Antibody design against a FeoA-like domain

The target is the ferrous iron transporter FeoA-like domain-containing protein from Chloroflexota, or possibly one domain of it. The site spans a strand, the glycine-rich loop that follows it, and neighbouring loops and helices. The binder is an antibody Fv. All structures and binding effects described here are computed, and none has been measured.

Target sequence: MVLIDAECGQSVRIISYTGGHGVISKLRQLSLMPGDSVQIVKKAPLRGPVLIESQGRSVALGRGIAARVQVEVI

Starting design: VH: QVQLVQSGAEVKKPGASVKVSCKASGYTFEYDIMHWVRQAPGQGLEWMGEIDLDDDETNYNEKFNTRVTMTRDTSTSTVYMELSSLRSEDTAVYYCVLHVLGNGKPITRYWGQGTTVTVSS VL: DIQLTQSPSFLSASVGDRVTITCSASTSLFNLEWYQQKPGKAPKLLIYTIKNLQSGVPSRFSGSGSGTEFTLTISSLQPEDFATYYCHQLYGGTYTFGQGTKLEIK

Predicted structure:
């Protein structure tokens, strides 16, 4: 499934991501890599960002980027 | 229900360009990604690049970066791959591949029927 | 660059045999796909996310593995399984295929 489809409170592992160079660069800048575990904290209304927690830090991802991150539930 | 229909076979001379079309029907393309993959006669599969169907941002295999251009015509749901400065080694079947990423849809891959490009002098 | 090496490159087996194809990656992967390609046709996705059967794929196909080593297994080979099989990785911004395994049925 993709990260945007995960439910609030779920813990998921990033397994891969796809997309253009900008998506890949942004995820690297945020230090999000395949193998990382994240928790879905909340999804902002009106197509707002997805807030996740990774390794004790909060990260906000735009829904366009969250649609390109493949995850599996853990 | 999703169908990818590619343009017909092409015969080209070295140094020319080819532009292959891939028309998609039967799906909404929000967040989907179109890939291009080629296969030379008797050889394996080679990824050429991708175009993001949300914002038209591209990511090319470095091997082709100076010679390949991928574009989209949103009004016709058609993606194009253009390869310039053709060589005999570019003789192959070229596939478009739609990567459906989820967002309420099953993860899957749709392949076009392939377009044979022959480069000969 | 992530390289995928399949073993064997060529395999001959009988109907009913158990067949195993391996894919070795140059780095650890958390996602891998398997494709089947019959002569003259586009590849068909068999396995996504290492071990999940794509809809319509017979249950005799299975995928497994982790880290750098992955396998595709056919538990009881059928005549229609004559094809070339490819592993495919989607790590992040680079996408590679293994060199392929040609399976002949005898």
């Amino acid at each position: 499934m993709v990260l945007i489809d995960a439910e609030c409170g779920q813990s998921v592992r990033i397994i891969s991501y796809t997309g253009g160079h900008g998506v890949i660069s942004k995820l690297r800048q945020l230090s999000l890599m395949p193998g990382d575990s994240v928790q879905i904290v909340k999804k902002a209304p009106l197509r707002g960002p997805v807030l996740i927690e990774s390794q004790g830090r909060s990260v906000a991802l735009g829904r366009g980027i969250a649609a390109r991150v493949q995850v599996e539930v853990i | 229900q999703v169908q990818l229909v590619q343009s017909g076979a092409e015969v080209k001379k070295p140094g020319a360009s080819v532009k292959v079309s891939c028309k998609a029907s039967g799906y909404t393309f929000e967040y989907d990604i179109m890939h291009w993959v080629r296969q030379a006669p008797g050889q394996g599969l080679e990824w050429m690049g991708e175009i993001d169907l949300d914002d038209d941002e591209t990511n090319y295999n470095e091997k082709f970066n100076t010679r390949v251009t991928m574009t989209r015509d949103t009004s016709t749901s058609t993606v194009y791959m253009e390869l310039s400065s053709l060589r005999s080694e570019d003789t192959a079947v070229y596939y478009c591949v739609l990567h459906v990423l989820g967002n309420g849809k099953p993860i899957t891959r749709y392949w076009g029927q392939g377009t044979t490009v022959t480069v000969s002098s | 660059d992530i390289q995928l090496t399949q073993s064997p490159s060529f395999l001959s087996a009988s109907v009913g045999d158990r067949v195993t194809i391996t894919c070795s990656a140059s780095t650890s992967l958390f996602n891998l796909e398997w494709y089947q390609q019959k002569p003259g046709k586009a590849p068909k996705l068999l396995i996504y996310t290492i071990k999940n059967l794509q809809s319509g794929v017979p249950s005799r196909f299975s995928g497994s593995g982790s880290g750098t080593e992955f396998t595709l297994t056919i538990s009881s080979l059928q005549p229609e399984d004559f094809a070339t099989y490819y592993c495919h990785q989607l790590y992040g911004g680079t996408y590679t295929f293994g060199q392929g395994t040609k399976l002949e049925i005898k």

Binder residues carry H: for the heavy chain or L: for the light chain, and target residues have no prefix. Numbering runs sequentially along each chain. Each design is made from the incumbent, the best so far, and compared with it.

1. In CDR-L3, L:leucine 90 goes to histidine. The leucine only grazes Ser16 and Tyr17. The design is predicted to bind worse and is dropped. It has no reliable pose to inspect, but a rigid, polar ring may fit poorly here and unsettle L:Tyr91 next door.

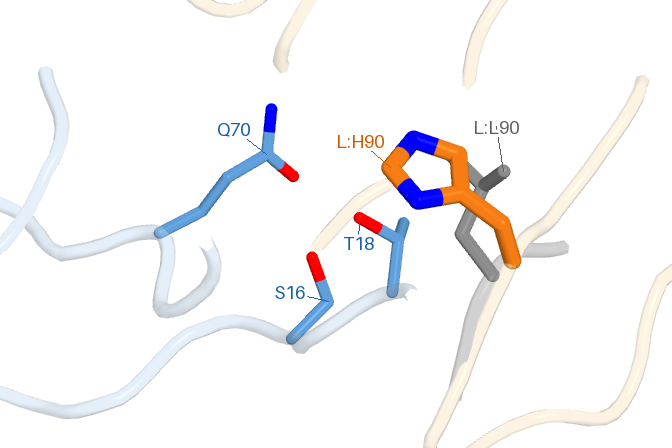
L:leucine 90 to histidine near Ser16, Thr18 and Gln70, with the old side chain gray, the new one orange and target residues blue. Throughout, dashed lines are the polar contacts of just the one model drawn; the text counts only contacts that most of the models share.

2. The replacement is H:asparagine 59 to leucine, in CDR-H2, where the asparagine rests against Gly20 and Ile24. The modelled interaction gets much weaker, so the starting design stays. The complex is too uncertain to assign contacts. Leucine might seem a good partner for Ile24, but the exposed backbone of the glycine-rich loop probably suits a polar amide better.

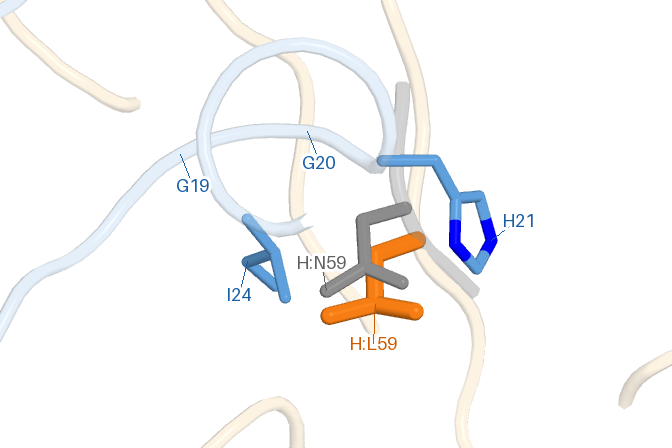
H:asparagine 59 to leucine, with Gly19, Gly20, His21 and Ile24.

3. Back in CDR-L3, L:tyrosine 91 becomes tryptophan. The tyrosine lies against Pro34, and its backbone hydrogen-bonds to the backbone of Tyr17. This replacement is predicted to be severely damaging and is discarded. No dependable pose emerges. The larger ring may be hard to accommodate without pulling the paired backbones apart.

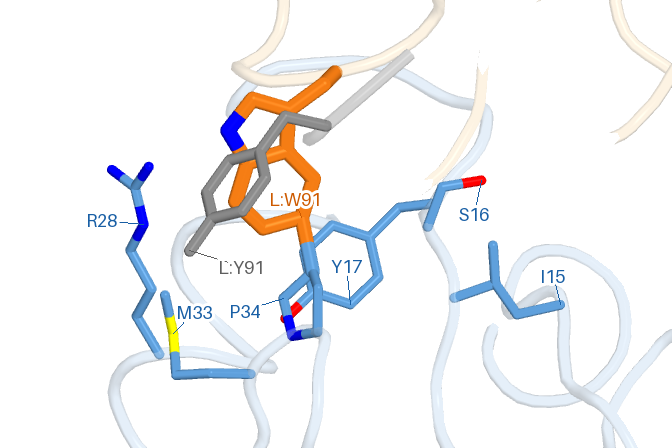
L:tyrosine 91 to tryptophan among Ile15, Ser16, Tyr17, Arg28, Met33 and Pro34.

4. The same residue, with its Pro34 contact and backbone bond to Tyr17, now goes from L:tyrosine 91 to aspartate. By the model, this design is far less likely to bind, and the tyrosine stays. The binder cannot be placed with confidence. A short carboxylate would offer little nonpolar surface to the proline and would be costly to shield from water.

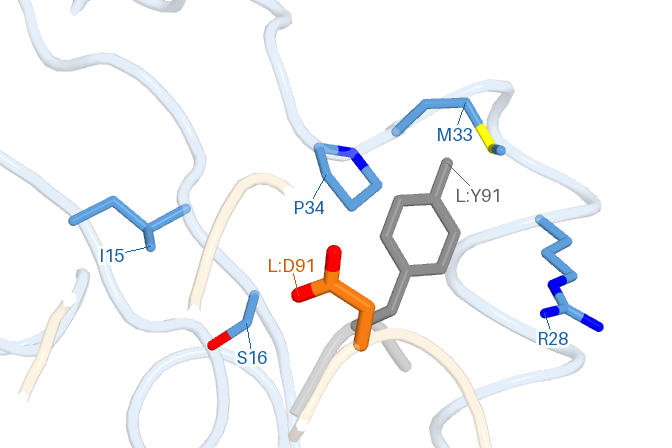
L:tyrosine 91 to aspartate, with Ile15, Ser16, Arg28, Met33 and Pro34.

5. In CDR-H1, H:tyrosine 31 changes to arginine. The tyrosine hydrogen-bonds to Arg47 and lies across Gly64, Ala67 and Arg68. The design is predicted to bind better and becomes the incumbent. H:Arg31 gives up those contacts for a hydrogen bond to Arg68 that involves backbone. A flexible side chain may let the loop settle differently, but the contacts do not really explain the gain, particularly with a positive charge arriving among target arginines.

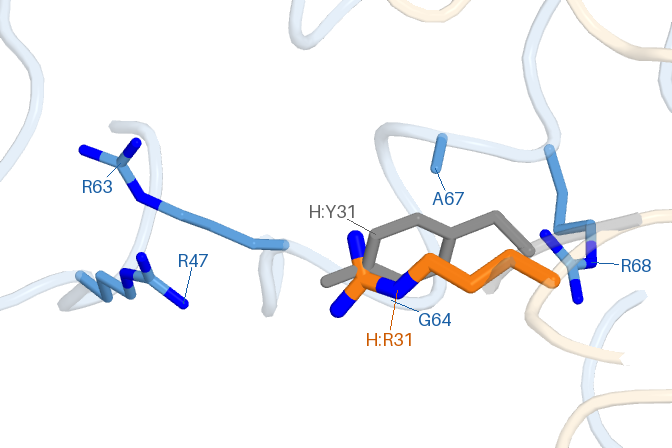
H:tyrosine 31 to arginine near Arg47, Arg63, Gly64, Ala67 and Arg68.

6. In CDR-H3, H:asparagine 103 is changed to histidine. The asparagine made a backbone hydrogen bond to Asp5 at the start, but in the incumbent it only brushes Val2, Asp5 and Ala67. The modelled interface improves, and the histidine is carried forward with H:Arg31. It both packs against Asp5 and hydrogen-bonds to it. An imidazole is a good partner for a carboxylate, and this pairing apparently outweighs the loss of a bond between L:Asn31 and Gln70.

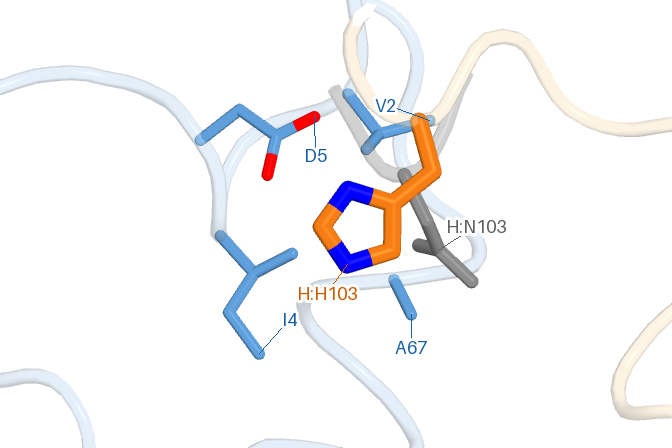
H:asparagine 103 to histidine, with Val2, Ile4, Asp5 and Ala67.

7. This design combines two replacements in CDR-L1, L:phenylalanine 30 to tryptophan and L:asparagine 31 to serine. The phenylalanine sits against Arg13, Ile15, Pro34 and Gly35, while the asparagine contacts Ile15 and Ser16 and hydrogen-bonds to the latter. Together they are predicted to be highly damaging, and neither is kept. There is no trustworthy pose. Tryptophan could crowd the patch, or serine could fall short of Ser16, but the pair does not tell us which is responsible.

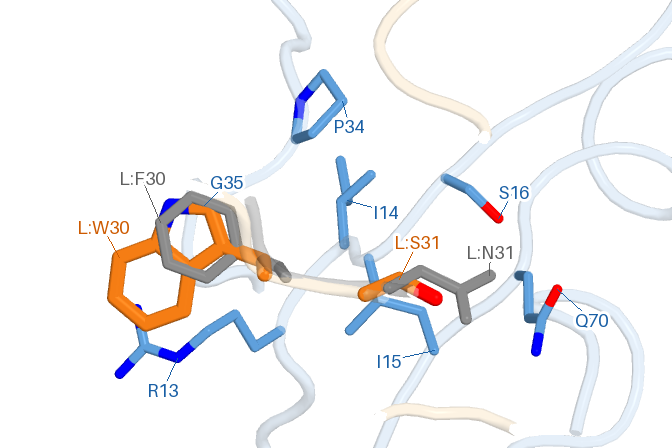
L:phenylalanine 30 to tryptophan and L:asparagine 31 to serine, with Arg13 through Ser16, Pro34, Gly35 and Gln70.

8. Near the base of CDR-H3, H:histidine 99 becomes glutamine. The histidine has no persistent contact with the target. Predicted binding is much worse, and the incumbent stands. The model settles on no convincing complex, and direct contacts cannot account for the loss. The histidine may support the shape of CDR-H3 or its packing against the light chain.

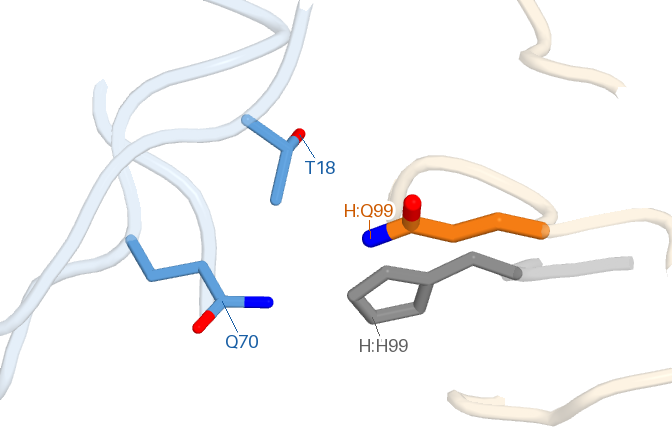
H:histidine 99 to glutamine, with Thr18 and Gln70.

9. At the start of CDR-H2, H:glutamate 50 goes to histidine. The glutamate touches Gly19 and hydrogen-bonds to its backbone. The replacement is predicted to be tolerated, with no clear gain, and is not adopted. Histidine makes the same contacts, so the negative charge seems dispensable. Elsewhere, H:Ile33 gains a contact with Thr18 and L:Leu90 a backbone hydrogen bond to Ser16, while H:Asn59 lets go of Gly20 and H:His103 of Asp5. These shifts may roughly cancel.

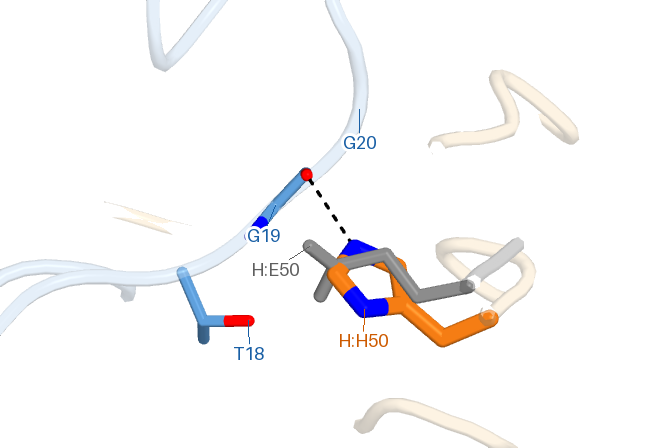
H:glutamate 50 to histidine beside Thr18, Gly19 and Gly20.

10. Here H:glutamate 50 to proline comes with L:glycine 92 to serine. The glutamate contacts and hydrogen-bonds to Gly19, and the glycine, in CDR-L3, makes a backbone hydrogen bond to Arg28. The modelled interaction gets stronger, and both replacements join the incumbent. H:Pro50 hardly reaches Gly19, whereas L:Ser92 keeps the Arg28 bond and adds packing against Tyr17 and Pro34. Serine may fill a small gap, and proline may spare the cost of burying a charge, but neither can be credited alone.

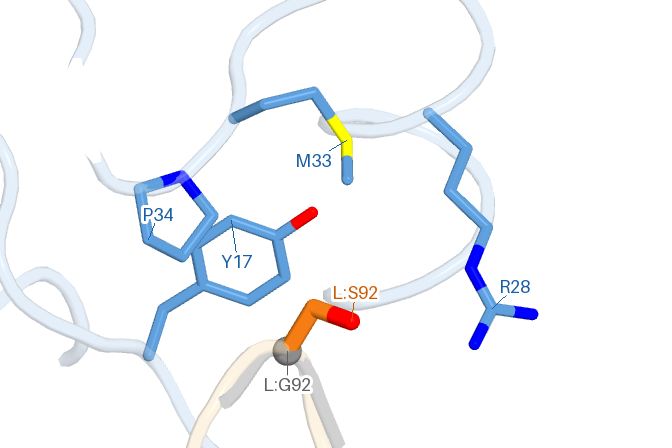
L:glycine 92 to serine, with Tyr17, Arg28, Met33 and Pro34.

11. In CDR-H3, H:glycine 104 changes to threonine. The glycine makes a backbone hydrogen bond to Asp5. The modelled interface deteriorates, so glycine is retained. Threonine has no steady contact with the target. Its branched side chain probably disfavors the backbone conformation that brings this part of the loop to Asp5.

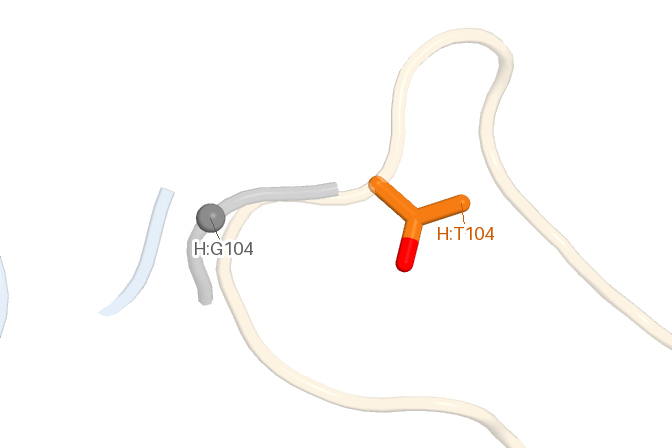
H:glycine 104 to threonine, with the old binder laid onto the new pose and no target residue close enough to draw.

12. The replacement is L:phenylalanine 30 to tyrosine, at the ring that covers Arg13, Ile15, Pro34 and Gly35. Predicted binding is essentially unchanged, and the incumbent keeps phenylalanine. Tyrosine covers the same residues, which suggests that the ring does the work and the hydroxyl has room but no useful partner.

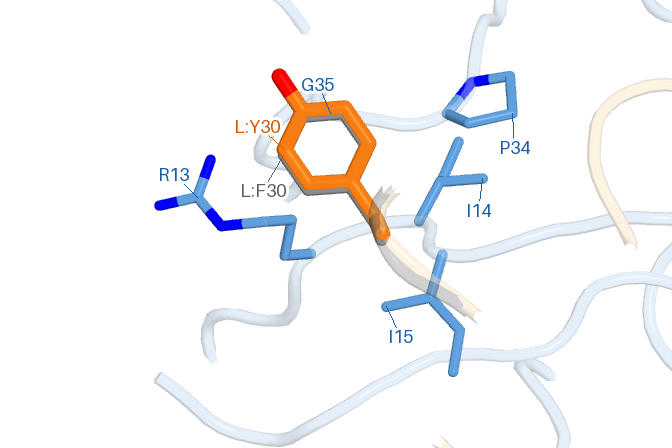
L:phenylalanine 30 to tyrosine against Arg13, Ile14, Ile15, Pro34 and Gly35.

13. Changing H:arginine 31 to tyrosine restores the starting residue, in place of one that has a backbone hydrogen bond to Arg68. The modelled interaction is about as strong as before, and arginine stays. Tyrosine again lies across Gly64, Ala67 and Arg68, though without its original bond to Arg47. Arginine's earlier advantage therefore seems to depend on the rest of the binder.

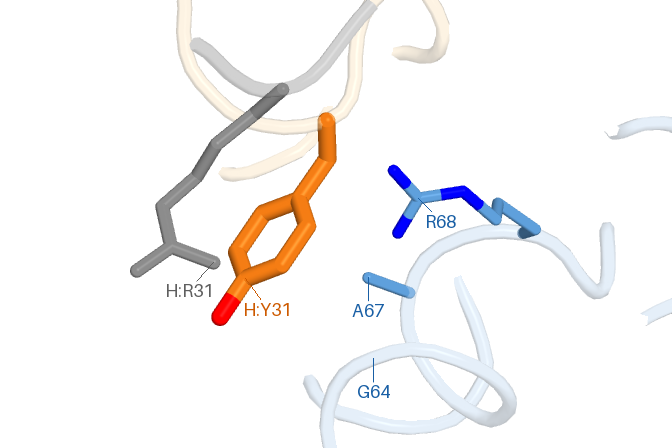
H:arginine 31 to tyrosine, with Gly64, Ala67 and Arg68.

14. In CDR-L3, L:serine 92 becomes arginine. The serine nestles against Tyr17 and Pro34 and has a backbone hydrogen bond to Arg28. The model makes this design far less likely to bind, and it is set aside. The binder adopts a different pose, in which the arginine merely skims Gly9. A long, positive side chain probably cannot fit the original space, especially beside Arg28.

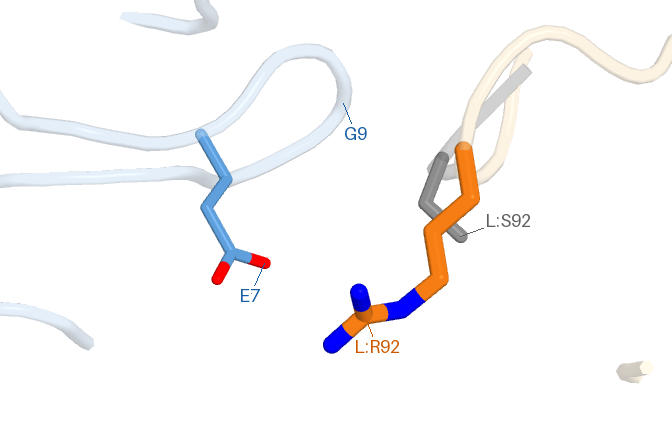
L:serine 92 to arginine, with Glu7 and Gly9 drawn and the old binder laid onto the new pose.

15. This design changes L:tyrosine 91 to methionine. In the incumbent the tyrosine contacts both Met33 and Pro34 and pairs its backbone with that of Tyr17. Methionine is predicted to be tolerated without advantage, so tyrosine remains. The backbone bond and Pro34 contact survive, while the Met33 contact goes, as does that of L:Phe30 with Arg13. Set beside tryptophan and aspartate, which were tried in the starting design, this suggests that moderate bulk and nonpolar surface matter more than aromaticity.

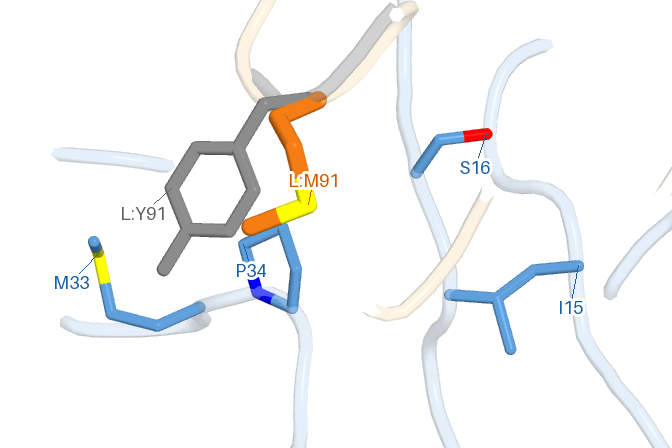
L:tyrosine 91 to methionine, with Ile15, Ser16, Met33 and Pro34.

The best design overall is design 10, which carries H:Arg31, H:Pro50, H:His103 and L:Ser92. It is predicted to bind far better than the starting design, and its interface is modelled with confidence.

Final design: VH: QVQLVQSGAEVKKPGASVKVSCKASGYTFERDIMHWVRQAPGQGLEWMGPIDLDDDETNYNEKFNTRVTMTRDTSTSTVYMELSSLRSEDTAVYYCVLHVLGHGKPITRYWGQGTTVTVSS VL: DIQLTQSPSFLSASVGDRVTITCSASTSLFNLEWYQQKPGKAPKLLIYTIKNLQSGVPSRFSGSGSGTEFTLTISSLQPEDFATYYCHQLYSGTYTFGQGTKLEIK

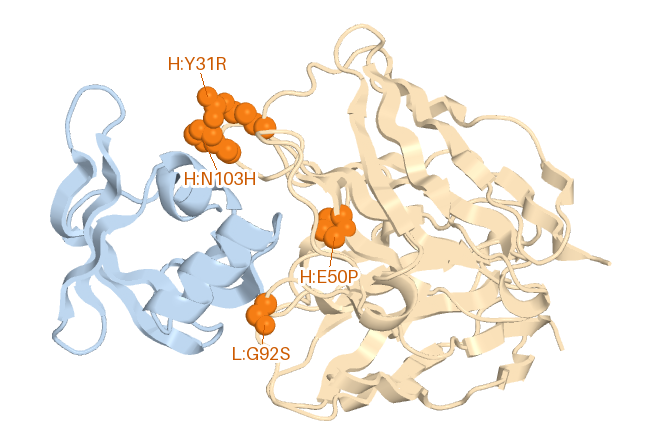
The whole final complex, with the target pale blue, the binder pale orange and side chains that differ from the start as orange spheres.

The predictions favor a light chain that fits closely around Ile15, Tyr17 and Pro34. That means phenylalanine or tyrosine at L:30, tyrosine or methionine at L:91, and a small residue such as serine at L:92. L:Asn31 hydrogen-bonds to Ser16, and the backbones of L:Tyr91 and L:Gly93 both pair with Tyr17.

On the heavy chain, they favor histidine at H:103, bonding to Asp5 and packing against Val2 and Ile4, followed by glycine at H:104. Along the glycine-rich loop, H:Asn59 rests on Gly20, H:Glu57 bonds to the Gly22 backbone, and H:Thr58 pairs its backbone with His21. Arg68 is held by a salt bridge from H:Asp52 and packing from H:Leu101, neither of which was varied. H:31 and H:50 appear more permissive.

The predictions argue against tryptophan or aspartate at L:91, arginine at L:92, leucine at H:59, threonine at H:104, and tryptophan at L:30 combined with serine at L:31. They also favor keeping L:Leu90 and H:His99, which make little or no contact with the target but may hold the contacting loops in shape.